Fitting an antibody to a basic patch on a bacterial tRNA-binding protein

Arginine and lysine offer a binder charged tips and long, partly greasy stems, while prolines offer small nonpolar faces. This site on a bacterial tRNA-binding protein mixes them with serines and glutamines across strands and loops. The problem for an antibody Fv is where to pair charges, where to make hydrogen bonds and where simply to cover the surface.

Target sequence: MAIDFDQFLAVDMRVGRVAAVEEFPQARKPAWKLTIDFGPEIGVKRSSAQITNYGREELEGRLVVAVVNFPPRQIGPSMSEVLCLGASDEEGQIILLEPRSDVPLGARVE

Starting Fv: VH: QVQLQQSGAELSKPGASVKMSCKASGYTFEDFNMHWIKQRPGQGLEWIGYIVPENGDTEYNQNFKDKATLTADKSSSTAYMELSSLTSEDSAVYYCARVTDESSYWGQGTTLTVSS VL: DIQLTQSPSSLAVSAGDNVTMSCKSSQSLFDLEVHDNILAWYQQKPGQSPKLLIYWASIRQSGVPDRFTGSGSGTDFTLTISRVQVEDLAIYYCHQLLIYLTFGGGTKLEIK

Predicted complex (target, then binder):
Amino acid sequence: MAIDFDQFLAVDMRVGRVAAVEEFPQARKPAWKLTIDFGPEIGVKRSSAQITNYGREELEGRLVVAVVNFPPRQIGPSMSEVLCLGASDEEGQIILLEPRSDVPLGARVE
Amino acid sequence: QVQLQQSGAELSKPGASVKMSCKASGYTFEDFNMHWIKQRPGQGLEWIGYIVPENGDTEYNQNFKDKATLTADKSSSTAYMELSSLTSEDSAVYYCARVTDESSYWGQGTTLTVSS
Amino acid sequence: DIQLTQSPSSLAVSAGDNVTMSCKSSQSLFDLEVHDNILAWYQQKPGQSPKLLIYWASIRQSGVPDRFTGSGSGTDFTLTISRVQVEDLAIYYCHQLLIYLTFGGGTKLEIK
Repeated sequence: MAIDFDQFLAVDMRVGRVAAVEEFPQARKPAWKLTIDFGPEIGVKRSSAQITNYGREELEGRLVVAVVNFPPRQIGPSMSEVLCLGASDEEGQIILLEPRSDVPLGARVE
Repeated sequence: QVQLQQSGAELSKPGASVKMSCKASGYTFEDFNMHWIKQRPGQGLEWIGYIVPENGDTEYNQNFKDKATLTADKSSSTAYMELSSLTSEDSAVYYCARVTDESSYWGQGTTLTVSS
Repeated sequence: DIQLTQSPSSLAVSAGDNVTMSCKSSQSLFDLEVHDNILAWYQQKPGQSPKLLIYWASIRQSGVPDRFTGSGSGTDFTLTISRVQVEDLAIYYCHQLLIYLTFGGGTKLEIK
């Protein structure tokens, strides 16, 4: 099904940097809690992601792509403010999207 | 151990305002949103809105944005709802509830009767 | 706005019967962050506050008997009560927490 350009523009996708990674033992499915910095205009946002195929060290400081314009949701004791984007590999693991080179935090994906 | 204790029944006249409370215990009040729900006699459940006690942010059902005002006092672990410009349509039981994707704790309800 | 439509609005059955009730959502309740449906079922007995029975469409809350089964995904959800007991007399509500919070209109279960 084809979409129009306004539908694409409605999804606000931004580049952020993972500032903190925390254990999420309350999650039913294995997940990390993330704190992500999207620069001075958007700020620091919280989320979680089922990406325990990555270690903490791999994630901290990493650039990620996230949708930033969903309403926040209460997931257990955590508020989720953005959705980190990735694609599933053949084993069903989420492989994160990221820029291949540095871009400013808060850069809009186009 | 999570408990939500709501204030007592209210009898009000049309045009007045009423403020009811929901005192939380057994958990860290700031960590969870507090929802408010209306139930008219013999009717279903209507979501009014929620408050984020950490910073005071609120979200409202459009039907209630001109009717309800939600506040929270972190020092007393108490959420409040004020209903304004009361009419007979506001006569209902009002619940506070701590709701997440995996859990739900409800107060006992506060009955509001609006009569002339 | 997500609308939840429950059916039937009421039903009356005999103790020991199996019952099924439906909840239909105006849009998918599948959340991409948790990879599951953010749909819950509540039981409200006369004179009581609602109590959570089922969350994530199919997970029973602690202490809920296994005769209560939730199923479905996306927009279509079902609550099944096997071997209905007299104490199951209640109104059953579905509710979603994907975009704020909404409730279905409820299904009233009566025991003949």

All structures and binding outcomes here are computed predictions, not measurements. H: marks heavy-chain residues and L: light-chain residues, numbered sequentially along each chain; residues without a prefix belong to the target. Each step edits the best design so far, called the reference, and is compared with it.

Step 1 is L:I59→N, and predicted affinity holds level. In CDR-L2, the isoleucine rests against the target loop residue R28, whereas asparagine hydrogen bonds to it. Arginine can accept either kind of partner, and the exchange seems to be an even one. The starting design remains the reference.

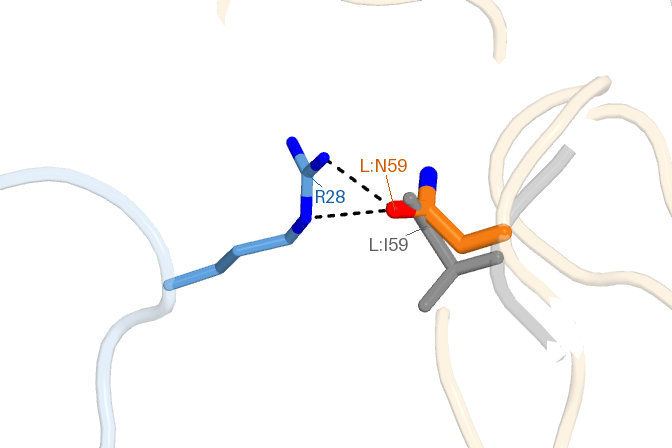
L:I59→N beside R28, with the old side chain gray, the new one orange and the target blue. Here and below, any dashes link polar atoms that lie close in one sampled model; a bond that most other predictions lack is treated as absent in the text.

Step 2, L:L98→F, leaves predicted affinity about where it was. This CDR-L3 leucine only grazes R73, and the larger ring does no more. With no new contact to show for it, the edit is set aside.

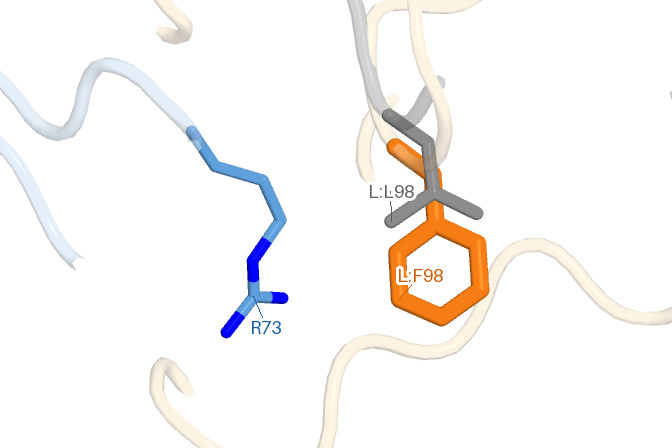
L:L98→F near the target's R73.

Step 3 combines H:V99→I + L:I59→Q, with no real change in predicted affinity. Either side chain at H:99, in CDR-H3, just brushes Q74. Glutamine at L:59 both lies against R28 and hydrogen bonds to it, and H:Y50 gains a bond to the P72 backbone. The added contacts bring no net benefit, and the reference stays.

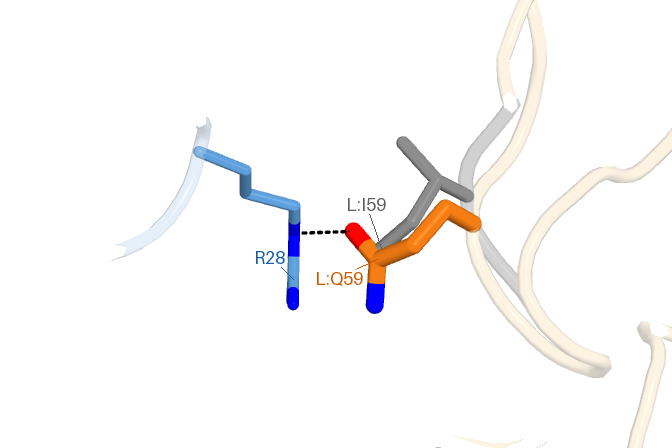
L:I59→Q next to R28.

In step 4, L:V34→W + L:I59→F, predicted affinity falls. The CDR-L1 valine sits against I75 and bonds to Q50 through its backbone. Tryptophan spreads over K29, A31, Q50 and I75, but that bond disappears, as does the one from the L:H35 backbone to K29. Phenylalanine at L:59 scarcely reaches R28. New contacts, including a salt bridge from H:E102 to R28, do not compensate. The bulky indole may displace its loop, though either edit could carry the cost. Both are dropped.

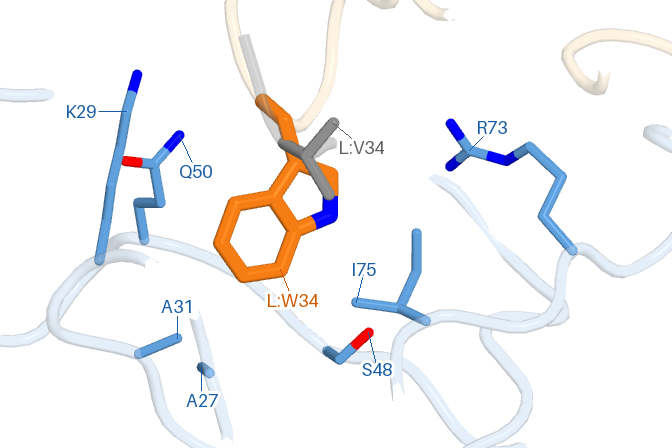
L:V34→W among K29, A31, Q50, I75 and neighboring target residues.

Step 5 makes H:F32→I + L:D36→K, and predicted affinity falls sharply. Isoleucine in CDR-H1 keeps the contact that phenylalanine had with P77. In CDR-L1, L:D36 lightly touches K29, while the lysine finds no lasting partner. The L:H35 backbone bond to K29 and the L:I59 contact with R28 also go. Repulsion between the new positive charge and this basic loop is a plausible cause, although the edits are not separated. Neither is kept.

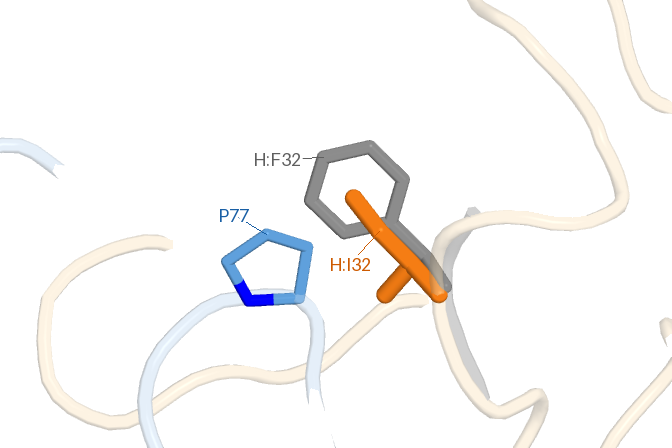
H:F32→I at P77, with the old binder laid onto the new pose.

With step 6, L:H35→R, predicted affinity rises. Arginine preserves the backbone bond to K29 and trades histidine's hydrogen bond to Q50 for packing against Q50 and I94. Elsewhere, H:Y50 bonds to the P72 backbone and the framework residue L:Y55 settles against R28. The longer side chain probably helps by reaching nonpolar surface that histidine misses, so a basic target can accommodate a suitably placed positive residue. This design becomes the reference.

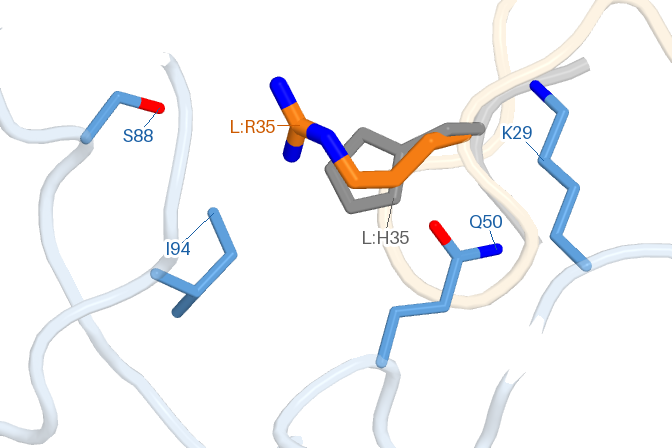
L:H35→R with K29, Q50, S88 and I94.

Step 7 tries H:F32→Y + H:N33→D, and predicted affinity falls. Tyrosine lies on Q74 and P77 as phenylalanine does, and aspartate keeps asparagine's backbone bond to Q74 and its contact with M79. Only the contact of L:Y55 with R28 is lost, so the contacts explain little. Placing a charge against methionine may be costly. The pair is discarded.

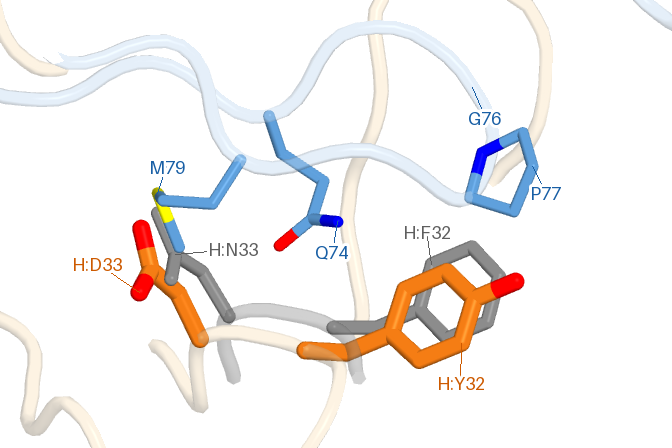
H:F32→Y + H:N33→D beside Q74, G76, P77 and M79.

For step 8, H:Y50→L + L:D31→W, predicted affinity falls steeply. Leucine in CDR-H2 gives up the bond to the P72 backbone and makes no stable contact. Tryptophan in CDR-L1 covers R73 and I75 but removes aspartate's salt bridge to R73, and nearby L:E33 loses its hold on S48. A few contacts form elsewhere, including L:E33 on L83, yet they seem a poor substitute for this polar network. The loss cannot be divided between the edits, and both are rejected.

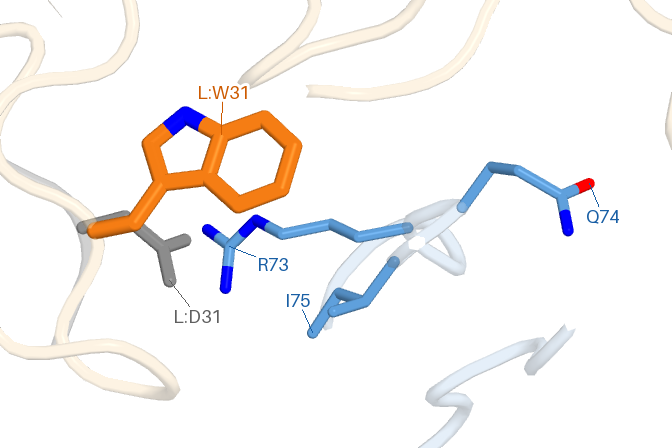
L:D31→W against R73, Q74 and I75.

Step 9 is H:F32→Y + L:L97→F, and predicted affinity rises. Tyrosine again retains the contacts with Q74 and P77. In CDR-L3, where leucine only skims Q74, phenylalanine lies against R73 and Q74, and the backbones of L:F97 and L:L98 both bond to R73. H:E59 and L:I99 come onto P71, while H:T100 leaves G76 and L:E33 leaves I75. Since the same tyrosine accompanies a fall in step 7, the L:97 ring is the likelier source of the gain, though it is not tested alone. Both edits enter the reference.

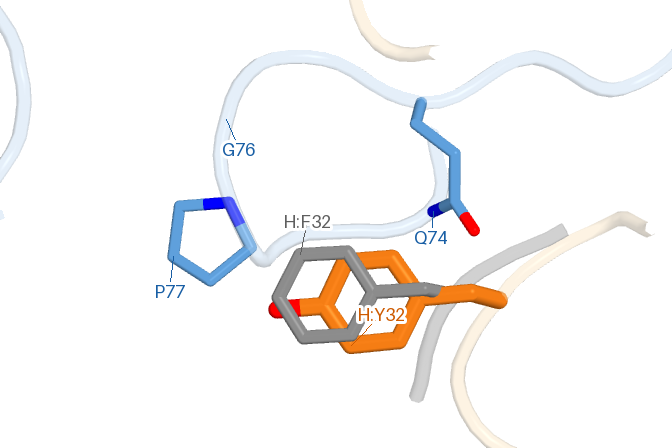
H:F32→Y beside Q74, G76 and P77.

Step 10 brings L:E33→L + L:I59→K, and a large fall in predicted affinity follows. The CDR-L1 glutamate forms a salt bridge with R73 and hydrogen bonds with S80 and with both the side chain and backbone of S48. Leucine can do none of this and merely rests on R73 and L83. Lysine at L:59 loses R28, perhaps through repulsion, and H:Y50, H:E59 and L:F97 shed contacts too. Losing the glutamate's network probably matters, but the lysine may share the cost. The reference is unchanged.

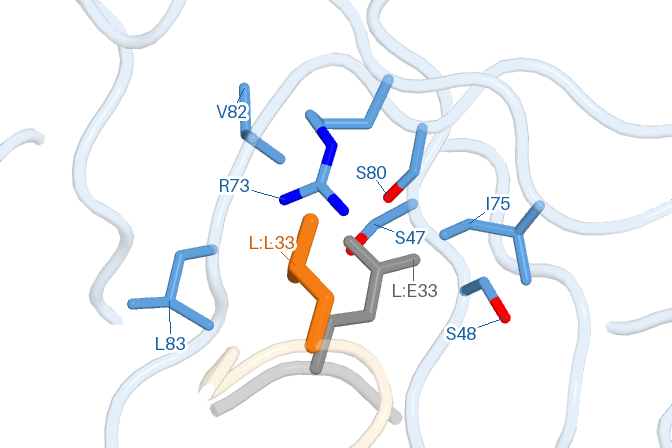
L:E33→L with S48, R73, S80, L83 and nearby target residues.

At step 11, H:Y32→N + L:I38→L, predicted affinity rises. Asparagine stays against Q74 but lets go of P77. At the end of CDR-L1, leucine just reaches R73, where isoleucine has no consistent target contact. These small changes do not account for the gain, though they suggest that a ring on P77 is dispensable. Both edits are carried forward.

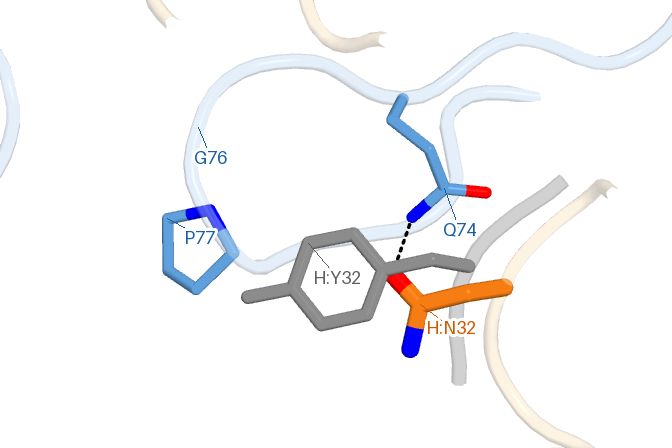
H:Y32→N near Q74, G76 and P77.

Step 12 pairs H:V99→Y + L:I99→D, and predicted affinity falls. Tyrosine, like valine, hardly meets Q74. Aspartate in CDR-L3 abandons isoleucine's contact with P71, while L:F97 loses its grip on R73 and H:N33 loses a bond to the P72 backbone. A carboxylate is a poor match for a proline ring, though the bulk added at H:99 could also disturb the loops. Neither edit is retained.

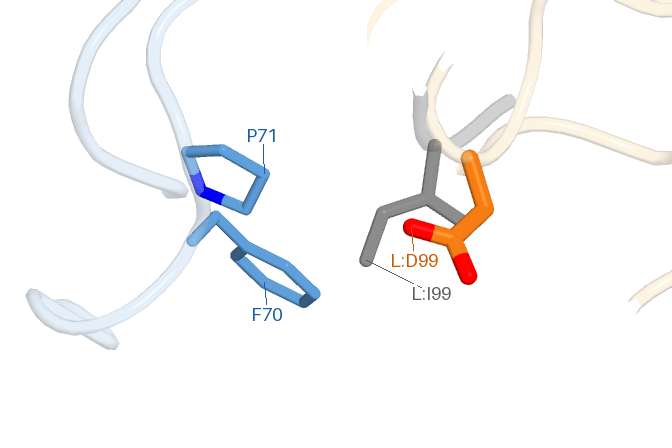
L:I99→D near F70 and P71.

Step 13, H:N32→S + H:Y50→F, gives much the same predicted affinity. Serine touches Q74 as asparagine does. Phenylalanine lacks the hydroxyl that bonds to the P72 backbone but lies against P71 and P72, while H:E59 leaves P71. Set beside the leucine of step 8, which loses contact, this suggests that the ring's reach matters more than its hydroxyl. The reference stands.

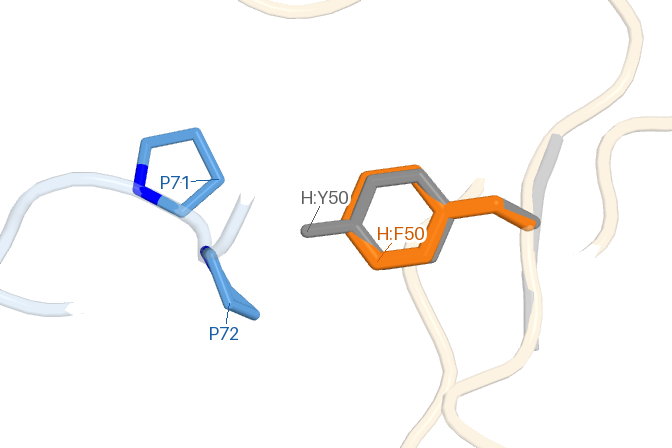
H:Y50→F against P71 and P72.

Step 14 is L:W56→Y, and predicted affinity hardly moves. The CDR-L2 tryptophan covers R28 and K29, whereas the smaller ring covers only R28. L:D36 gains a salt bridge to R28, while hydrogen bonds from L:Y55 to R28 and from the L:F97 backbone to R73 disappear. Gains and losses appear to balance, and tryptophan stays.

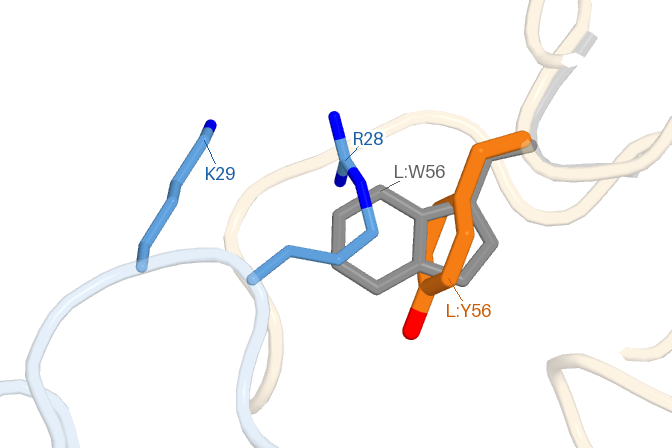
L:W56→Y beside R28 and K29.

After step 15, L:I99→M, predicted affinity is essentially unchanged. Methionine rests on P71 just as isoleucine does, consistent with this spot accepting nonpolar side chains of different shapes. The edit is not adopted.

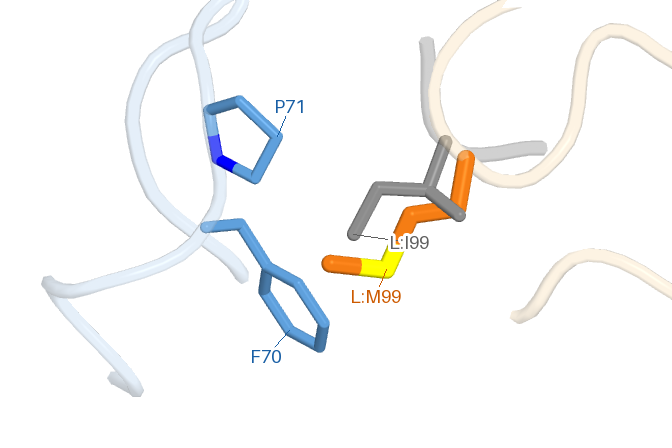
L:I99→M next to F70 and P71.

The best design overall is the reference from step 11, which differs from the start by H:F32→N + L:H35→R + L:I38→L + L:L97→F. Its predicted affinity is far higher than the starting design's, and its interface is modelled with confidence.

Final Fv: VH: QVQLQQSGAELSKPGASVKMSCKASGYTFEDNNMHWIKQRPGQGLEWIGYIVPENGDTEYNQNFKDKATLTADKSSSTAYMELSSLTSEDSAVYYCARVTDESSYWGQGTTLTVSS VL: DIQLTQSPSSLAVSAGDNVTMSCKSSQSLFDLEVRDNLLAWYQQKPGQSPKLLIYWASIRQSGVPDRFTGSGSGTDFTLTISRVQVEDLAIYYCHQFLIYLTFGGGTKLEIK

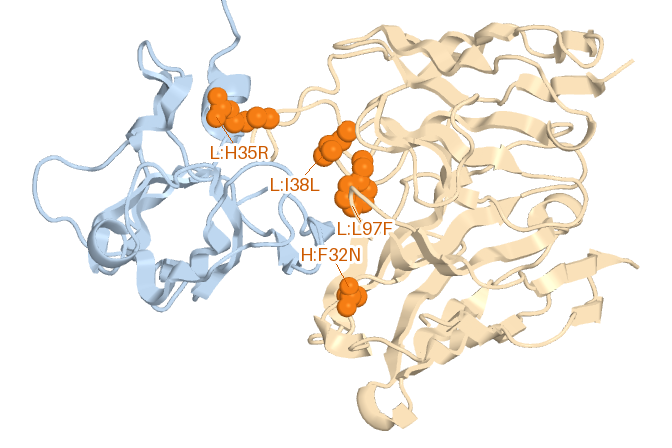
The whole final complex, with the target pale blue, the binder pale orange and side chains that differ from the start as orange spheres.

The predictions favor a binder that surrounds the target stretch from P71 to G76. R73 is best met by acidic residues at L:31 and L:33, the latter also bonding to S48 and S80, with a phenylalanine at L:97 lying along R73 and Q74. The prolines suit a ring at H:50 and a nonpolar side chain at L:99, alongside L:Y100. Around Q74, the favored design has a small polar residue at H:32 and a neutral amide at H:33, while H:D101 bonds to the target backbone and H:E54 pairs with R46 nearby.

Toward the R28 and K29 loop, the predictions favor a compact residue at L:34, an acid at L:36 and an aromatic at L:56, with isoleucine or an amide serving equally at L:59. Arginine at L:35, reaching Q50 and I94, is the one gain traced to a single edit. The warnings all come from paired edits and are less certain: avoid replacing the acids around R73 with hydrophobic groups, putting lysine at L:36 or L:59, crowding L:34, or setting aspartate against P71 or M79.